Scientist: The target is a bacterial VOC domain-containing protein: MPVNPILHVEIPASDLDRAITFYQRWLQVAVDEPVVLHDCRMAYLPFSDEAAGASIALVLGADYRPSEQGARVYIGVDDLDASLERALQAGAELCFGPADAGDWRVAEIRDSEGNRIALQARAAL

The starting binder is a nanobody: QVQLQESGGGLVQPGGSLRLSCAASGFTFGEYIMNWVRQAPEKGLEWVSAISPDGDSTYYKDSVKGRFTVSRDNAKNTLYLQMNSLKPEDAAQYYCAKGRKDYVNFIRYRGQGTQVTVSS

A model of the two together, with the target as the first chain:
Amino acid sequence: MPVNPILHVEIPASDLDRAITFYQRWLQVAVDEPVVLHDCRMAYLPFSDEAAGASIALVLGADYRPSEQGARVYIGVDDLDASLERALQAGAELCFGPADAGDWRVAEIRDSEGNRIALQARAAL
Amino acid sequence: QVQLQESGGGLVQPGGSLRLSCAASGFTFGEYIMNWVRQAPEKGLEWVSAISPDGDSTYYKDSVKGRFTVSRDNAKNTLYLQMNSLKPEDAAQYYCAKGRKDYVNFIRYRGQGTQVTVSS
């Protein structure tokens, strides 16, 4: 039984290609070609079986509605300010921060689809 | 490091049968959910079937239930798809895909695929 029980996160998209472009630019990753599963189109972000953490998919489907409300996903990033700058250049809107919280630095954005997503990194030295 | 090699595709008539195989290496095969996905010409990828790590649970998209049977041989690191009563709409490039240990809706790492052609 995993100590950390979150296995997977699904981020709703209204326009899956737009969401893929946004997350690839923001996180500097290659998102997999979408797969139709259970009448939804799912695009998976990279995942490593050897690392802790949950997997992520961008999902276009009837029951997947982007929203600023609900659970707040925190994306761990290496450099908060650089990552935030890439998100804004990719089309995100800044909602909160950047701000220091002890040894951590945080921000919140609205992604290309309208979801509110948090970023967190260790504070720069 | 994950390597998946599909084989067993070919040309069949409607109503015919094929058995696909997928040889796996680079991971502990028996610990993971495995999937079959397919792609018809100029279409997107479509999930077809999944099988639990121990092989005891199998899952199918509705249009292939009763016609397709997924199986695995963990001693040989091999995934299979028995396809019976093939229809023209089943023609596609078929890929096996590595999943996760305990989450069924994650599909990643595909092989190069094997072509299934169904013609009258």

How does it sit on the target?

Colleague: The structures are model-generated, and every effect on binding is predicted by evaluating them rather than measured. Numbering runs sequentially along each chain, not by an antibody convention.

The nanobody's framework meets a target strand: its Leu45 and Trp47 form backbone hydrogen bonds with target Val36 and lie against target Glu33, Val35 and Leu37. Binder Gln39 also hydrogen-bonds to that glutamate. In CDR1, Tyr32 rests on target Asp49.

CDR3 supplies the rest. Lys98 forms a salt bridge with target Asp49. Arg100 lies against target Phe47 and hydrogen-bonds to target Ser55 and the Leu7 backbone. Tyr103 meets target His8, while Asn105 touches target Leu37 and bonds through its backbone to target Tyr44. Phe106 nestles among target Tyr44, Phe47 and Ser55, and Ile107 leans on the same tyrosine. Arg108 pairs with target Asp32 and hydrogen-bonds to the target's Phe47 backbone.

Scientist: What happens with binder Tyr32 to Asn and Ile107 to Tyr?

Colleague: Predicted affinity is far lower, and no reliable pose emerges. Asparagine may cover target Asp49 poorly, or the bulky tyrosine may crowd target Tyr44, but the two effects cannot be separated.

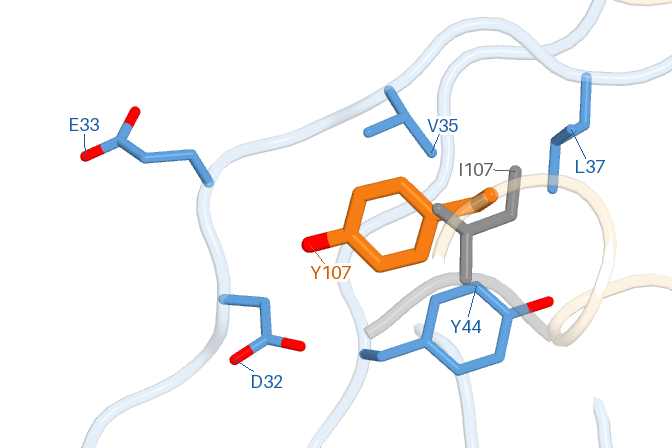
Binder Ile107 to Tyr near target Val35, Leu37 and Tyr44, with the old side chain gray, the new one orange and target residues blue. Dashes in these pictures mark polar contacts in a single prediction; only those that persist from model to model count as bonds in the text.

Scientist: And Arg100 to Lys with Ile107 to His?

Colleague: That pair is predicted to be very damaging, leaving the placement uncertain. Lysine keeps the charge but lacks the branched guanidinium group that may let arginine bond to both target Leu7 and Ser55. Histidine also puts a more polar group beside target Tyr44.

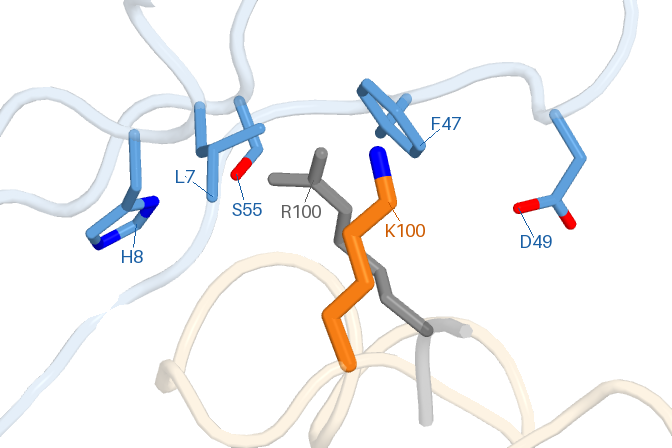
Binder Arg100 to Lys, overlaid on the earlier pose, near target Leu7, Phe47 and Ser55.

Scientist: How about Tyr103 to Asp and Phe106 to Val?

Colleague: The predicted effect is strongly negative. There is no dependable pose to inspect, but two rings disappear together, plausibly removing close contact with target His8, Tyr44 and Phe47.

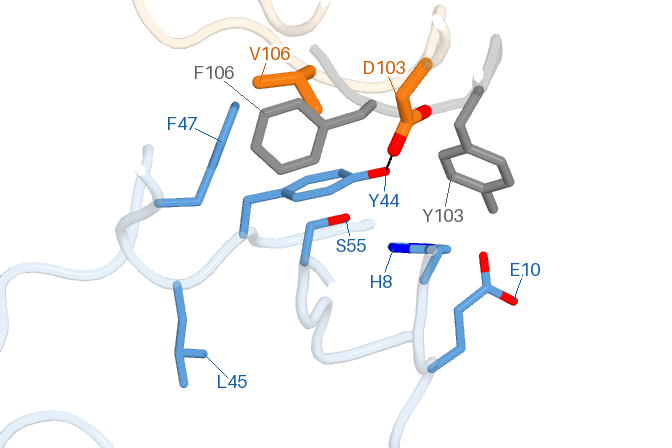
Binder Phe106 to Val and Tyr103 to Asp near target His8, Tyr44 and Phe47.

Scientist: What does Tyr32 to Lys with Arg108 to Ala do?

Colleague: It gives much lower predicted affinity, with no settled pose. Alanine cannot form the salt bridge to target Asp32, and any attraction between the new lysine and target Asp49 seems insufficient to compensate.

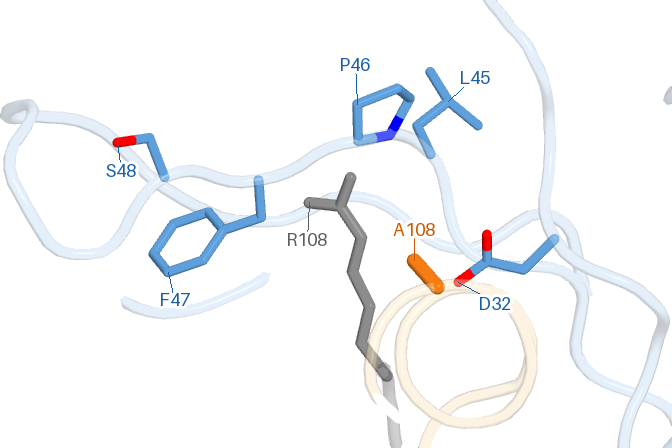
Binder Arg108 to Ala, overlaid on the earlier pose, near target Asp32 and Phe47.

Scientist: What about Tyr103 to Phe and Tyr109 to Leu, both in CDR3?

Colleague: Predicted affinity is higher, so this becomes the incumbent, the design that subsequent rounds build on. Phe103 still rests on target His8, suggesting that this contact needs no hydroxyl. Tyr109 only grazes target Phe47, and leucine there makes no lasting contact. The contacts do not explain the gain or assign it to either substitution.

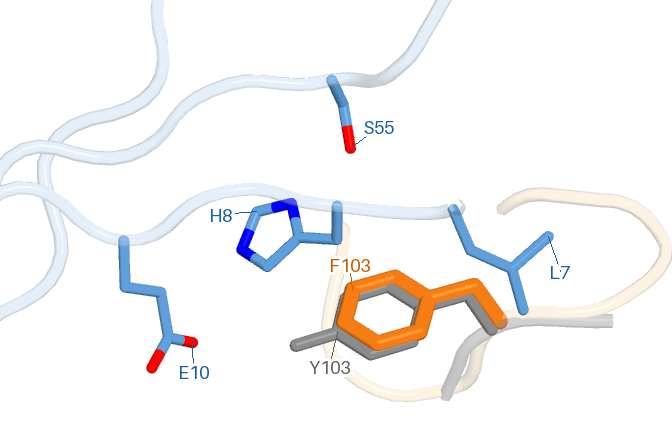
Binder Tyr103 to Phe near target Leu7, His8 and Glu10.

Scientist: From there, what of Tyr32 to Arg and Asp102 to Ala?

Colleague: The predicted effect is large and negative, and the binder cannot be placed reliably. Arginine might seem a good partner for target Asp49, but it replaces a ring lying against that residue. Asp102 only brushes target Leu7, though it could help shape CDR3.

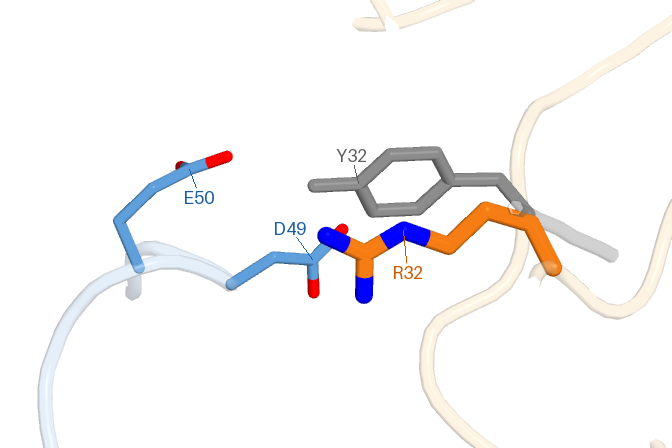
Binder Tyr32 to Arg near target Asp49 and Glu50.

Scientist: And Phe106 to Tyr with Arg108 to Lys?

Colleague: Together they are predicted to be advantageous, and both join the incumbent. Tyr106 keeps the ring against target Tyr44, Phe47 and Ser55, while Lys108 preserves the salt bridge to target Asp32. Nearby, binder Asn105 gains a hydrogen bond to target His38, and binder Ile107 now meets target Leu37. These conservative substitutions may let the loop settle more snugly, though neither can take the credit alone.

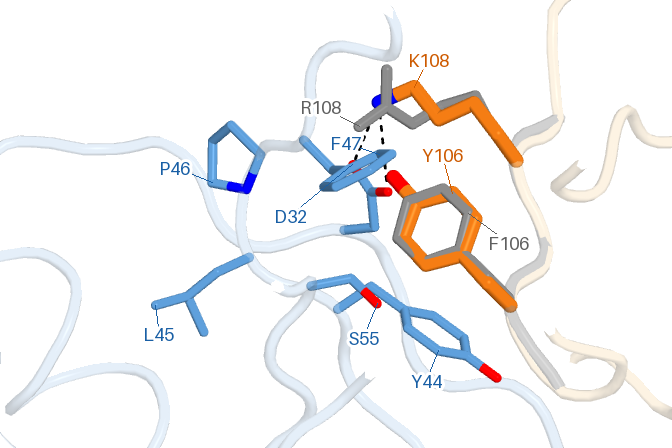
Binder Phe106 to Tyr and Arg108 to Lys near target Asp32, Tyr44, Phe47 and Ser55.

Scientist: How does the round with Lys101 to Arg and Asn105 to Gly go?

Colleague: Predicted affinity is lower. Neither residue at CDR3 position 101 engages the target steadily. Gly105 keeps the backbone bond to target Tyr44 but, lacking a side chain, loses target Leu37 and His38. Binder Ile107 also leaves that leucine, so glycine seems the likelier cause.

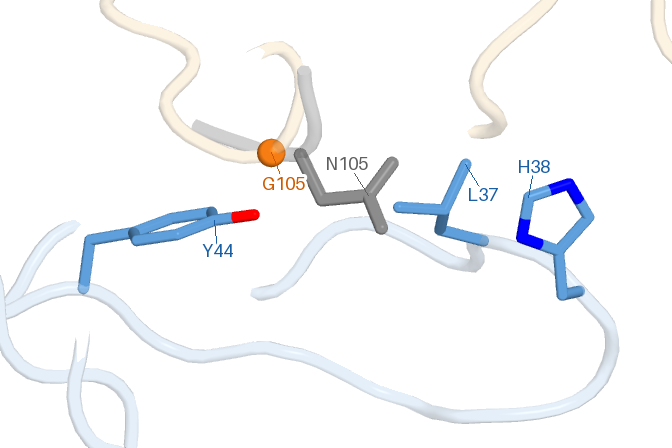
Binder Asn105 to Gly near target Leu37, His38 and Tyr44.

Scientist: What about Ile107 to Phe and Lys108 to Ile?

Colleague: The pair is predicted to be tolerated, with about the same affinity, and the incumbent stays. Phe107 trades target Leu37 for target Val35 and Tyr44. Ile108 gives up the salt bridge and scarcely reaches target Asp32. Binder Asn105 loses its bond to target His38, while binder Tyr106 gains hydrogen bonds to the backbone of target Leu45 and Phe47. The gains may offset the losses.

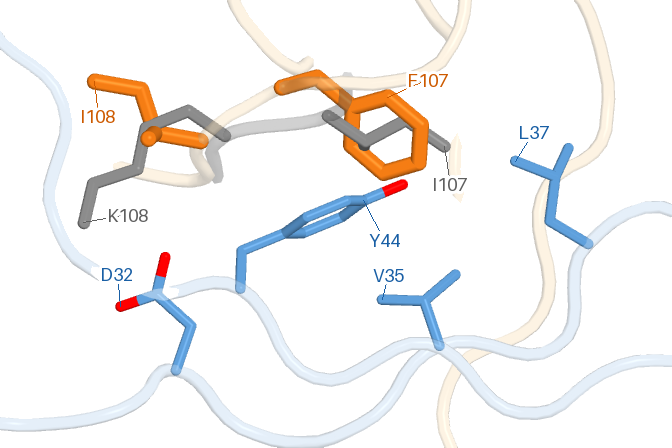
Binder Ile107 to Phe and Lys108 to Ile near target Asp32, Val35, Leu37 and Tyr44.

Scientist: And Asp102 to Asn with Phe103 to Ile?

Colleague: Predicted affinity is far lower, without a trustworthy pose. Branched isoleucine may fit target His8 less well than a flat ring does, and removing the neighboring charge could alter the loop.

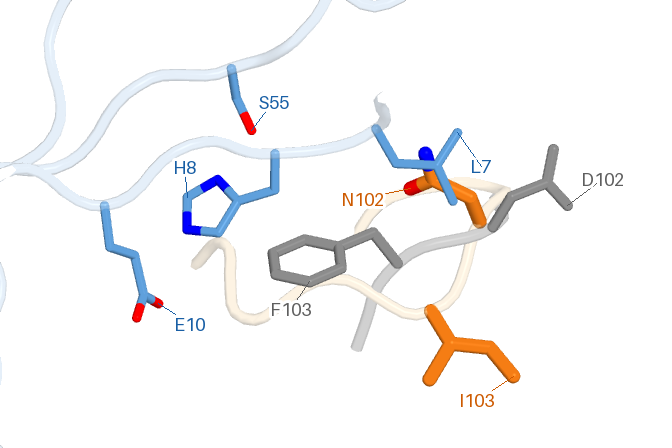
Binder Phe103 to Ile and Asp102 to Asn near target Leu7 and His8.

Scientist: What comes of Tyr32 to Asp and Asn105 to Arg?

Colleague: The predicted effect is negative. Arg105 loses the bond to target His38 but keeps target Leu37 and Tyr44, adding a salt bridge to target Glu10 and a hydrogen bond to target Tyr64. Binder Phe103 also picks up target Leu7. However, the binder's new Asp32 sits close to target Asp49, and repulsion between the two acids may outweigh those additions.

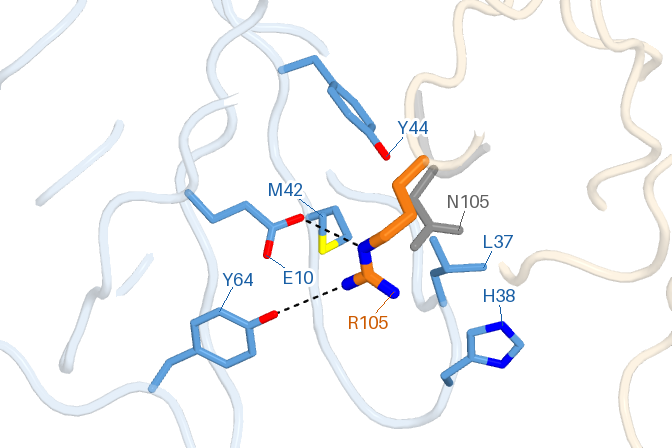
Binder Asn105 to Arg near target Glu10, Leu37, His38 and Tyr64.

Scientist: How about Tyr32 to Asn with Tyr106 to Thr?

Colleague: That is predicted to be severely damaging, and no clear arrangement results. Threonine is probably too small to fill the space among target Tyr44, Phe47 and Ser55, although losing the ring against target Asp49 could matter too.

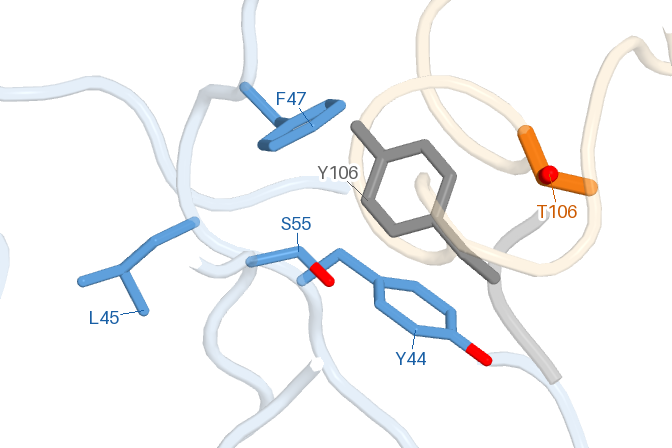
Binder Tyr106 to Thr, overlaid on the earlier pose, near target Tyr44, Phe47 and Ser55.

Scientist: And Arg100 to Ile with Asn105 to His?

Colleague: Much lower affinity is predicted, and the pose is unresolved. Isoleucine's side chain cannot replace arginine's hydrogen bonds to target Leu7 and Ser55. Histidine may also fit differently from asparagine beside target His38.

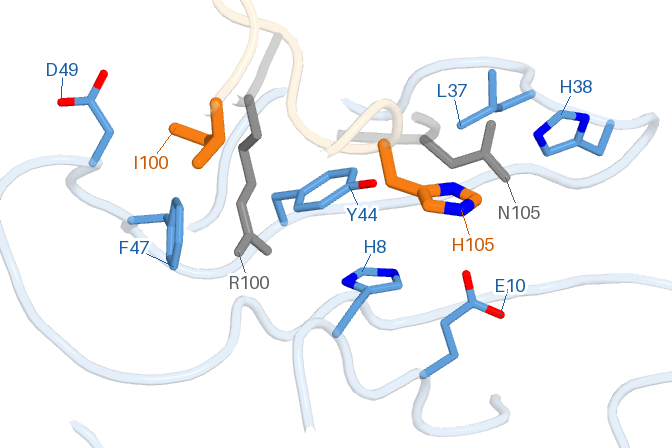
Binder Asn105 to His and Arg100 to Ile near target Leu37, His38 and Phe47.

Scientist: What do Ile107 to Leu and Lys108 to His give?

Colleague: Predicted affinity is lower. Leu107 touches target Tyr44 instead of Leu37, and His108 stays against target Asp32 with a hydrogen bond replacing the salt bridge. Binder Tyr106 gains bonds to the backbone of target Leu45 and Phe47, and binder Arg110 pairs with target Glu33. Losing the charge at 108 may cost something, but that loss is tolerated in the Phe107 and Ile108 variant, so the contacts leave this partly unexplained.

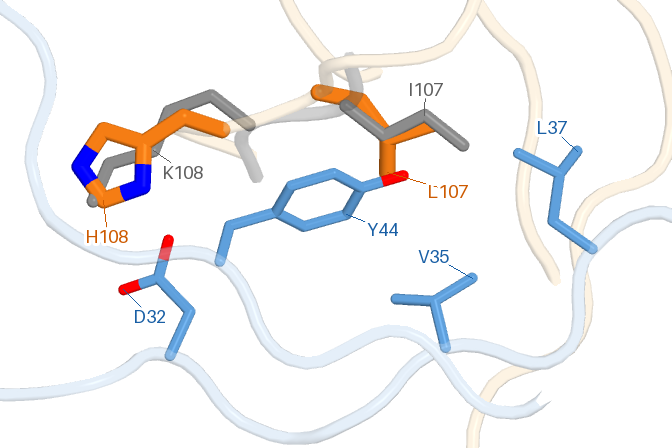
Binder Ile107 to Leu and Lys108 to His near target Asp32, Leu37 and Tyr44.

Scientist: What about Arg100 to Met and Ile107 to Pro?

Colleague: The predicted effect is strongly negative, with no convincing pose. Methionine might still lie against target Phe47, but it lacks arginine's hydrogen-bond donors. Proline restricts the backbone and could distort the loop near target Leu37.

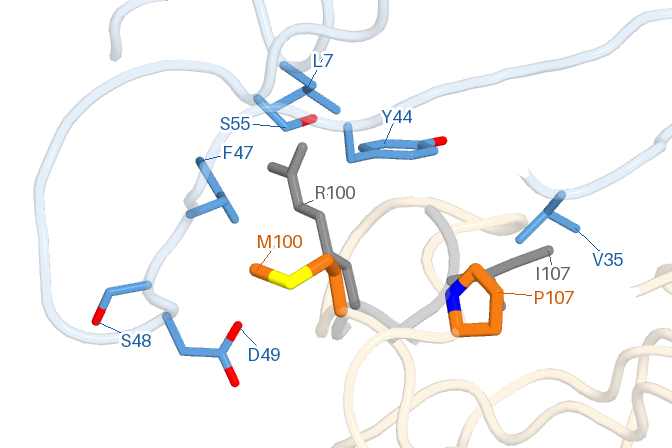
Binder Arg100 to Met and Ile107 to Pro near target Leu7, Tyr44, Phe47 and Ser55.

Scientist: And Arg100 to Glu with Asp102 to Pro?

Colleague: Predicted affinity is far lower here too, and the placement is doubtful. Glutamate cannot donate arginine's hydrogen bonds and would bring negative charge toward target Asp49, while proline may reshape CDR3.

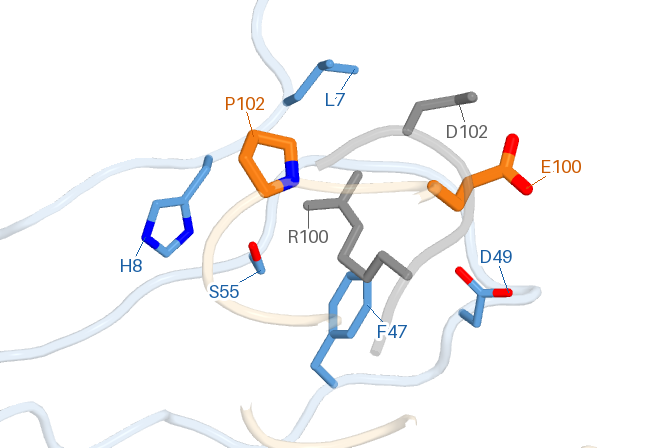
Binder Arg100 to Glu and Asp102 to Pro near target Leu7, Phe47, Asp49 and Ser55.

Scientist: How do Lys98 to Gln and Phe103 to Glu fare?

Colleague: They are predicted to be very damaging. Gln98 loses the salt bridge to target Asp49 and holds no other steady contact, although binder Arg100 now pairs with that acid. Glu103 still touches target His8, but binder Asn105 loses its bond to target His38. Removing a positive charge and adding a negative one probably suits this acidic surface poorly.

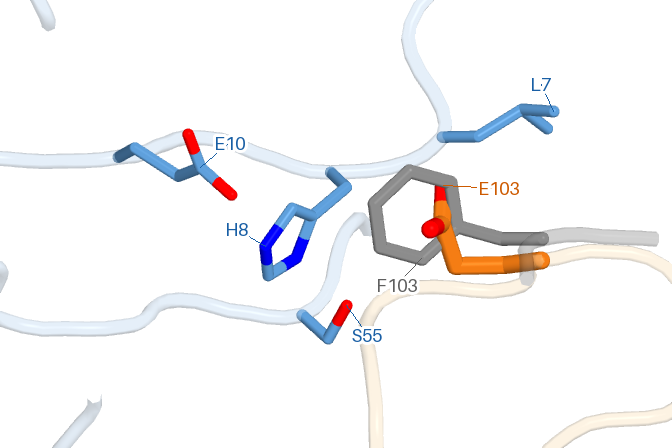
Binder Phe103 to Glu near target Leu7, His8 and Glu10.

Scientist: Which design comes out best overall?

Colleague: The incumbent carrying Tyr103 to Phe, Phe106 to Tyr, Arg108 to Lys and Tyr109 to Leu. Its predicted affinity is higher than the starting design's, with moderate confidence in the modelled interface. Its sequence is: QVQLQESGGGLVQPGGSLRLSCAASGFTFGEYIMNWVRQAPEKGLEWVSAISPDGDSTYYKDSVKGRFTVSRDNAKNTLYLQMNSLKPEDAAQYYCAKGRKDFVNYIKLRGQGTQVTVSS

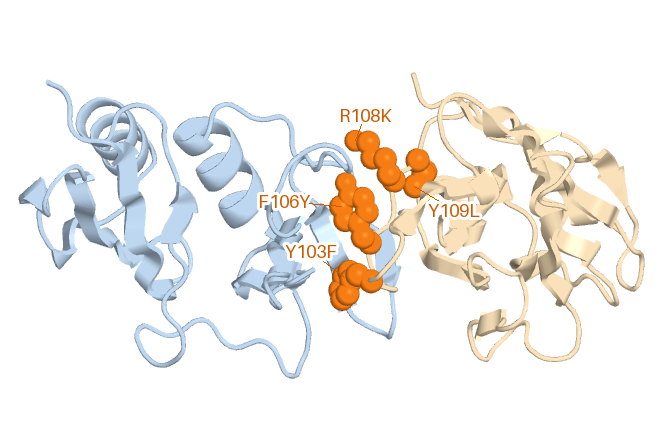
The whole final complex, with the target pale blue, the binder pale orange and side chains that differ from the start as orange spheres.

Scientist: So what does this target want from a binder?

Colleague: The predictions favor a framework paired with the target strand at Val36, and a CDR3 offering rings and positive charges. On the binder, that means Lys98 for target Asp49, Arg100 for target Leu7, Phe47 and Ser55, and aromatic side chains at 32, 103 and 106 against target Asp49, His8 and the Tyr44 and Phe47 patch, respectively. Asn105 suits target Leu37 and His38, with a hydrophobic residue at 107 alongside. Lys108 suits target Asp32, though isoleucine there is tolerated together with Phe107.

They disfavor replacing Arg100, swapping those rings for nonaromatic residues, adding acids at 32 or 103, and introducing glycine or proline at the loop positions tried. Because every round pairs two substitutions, each single-position preference remains an inference.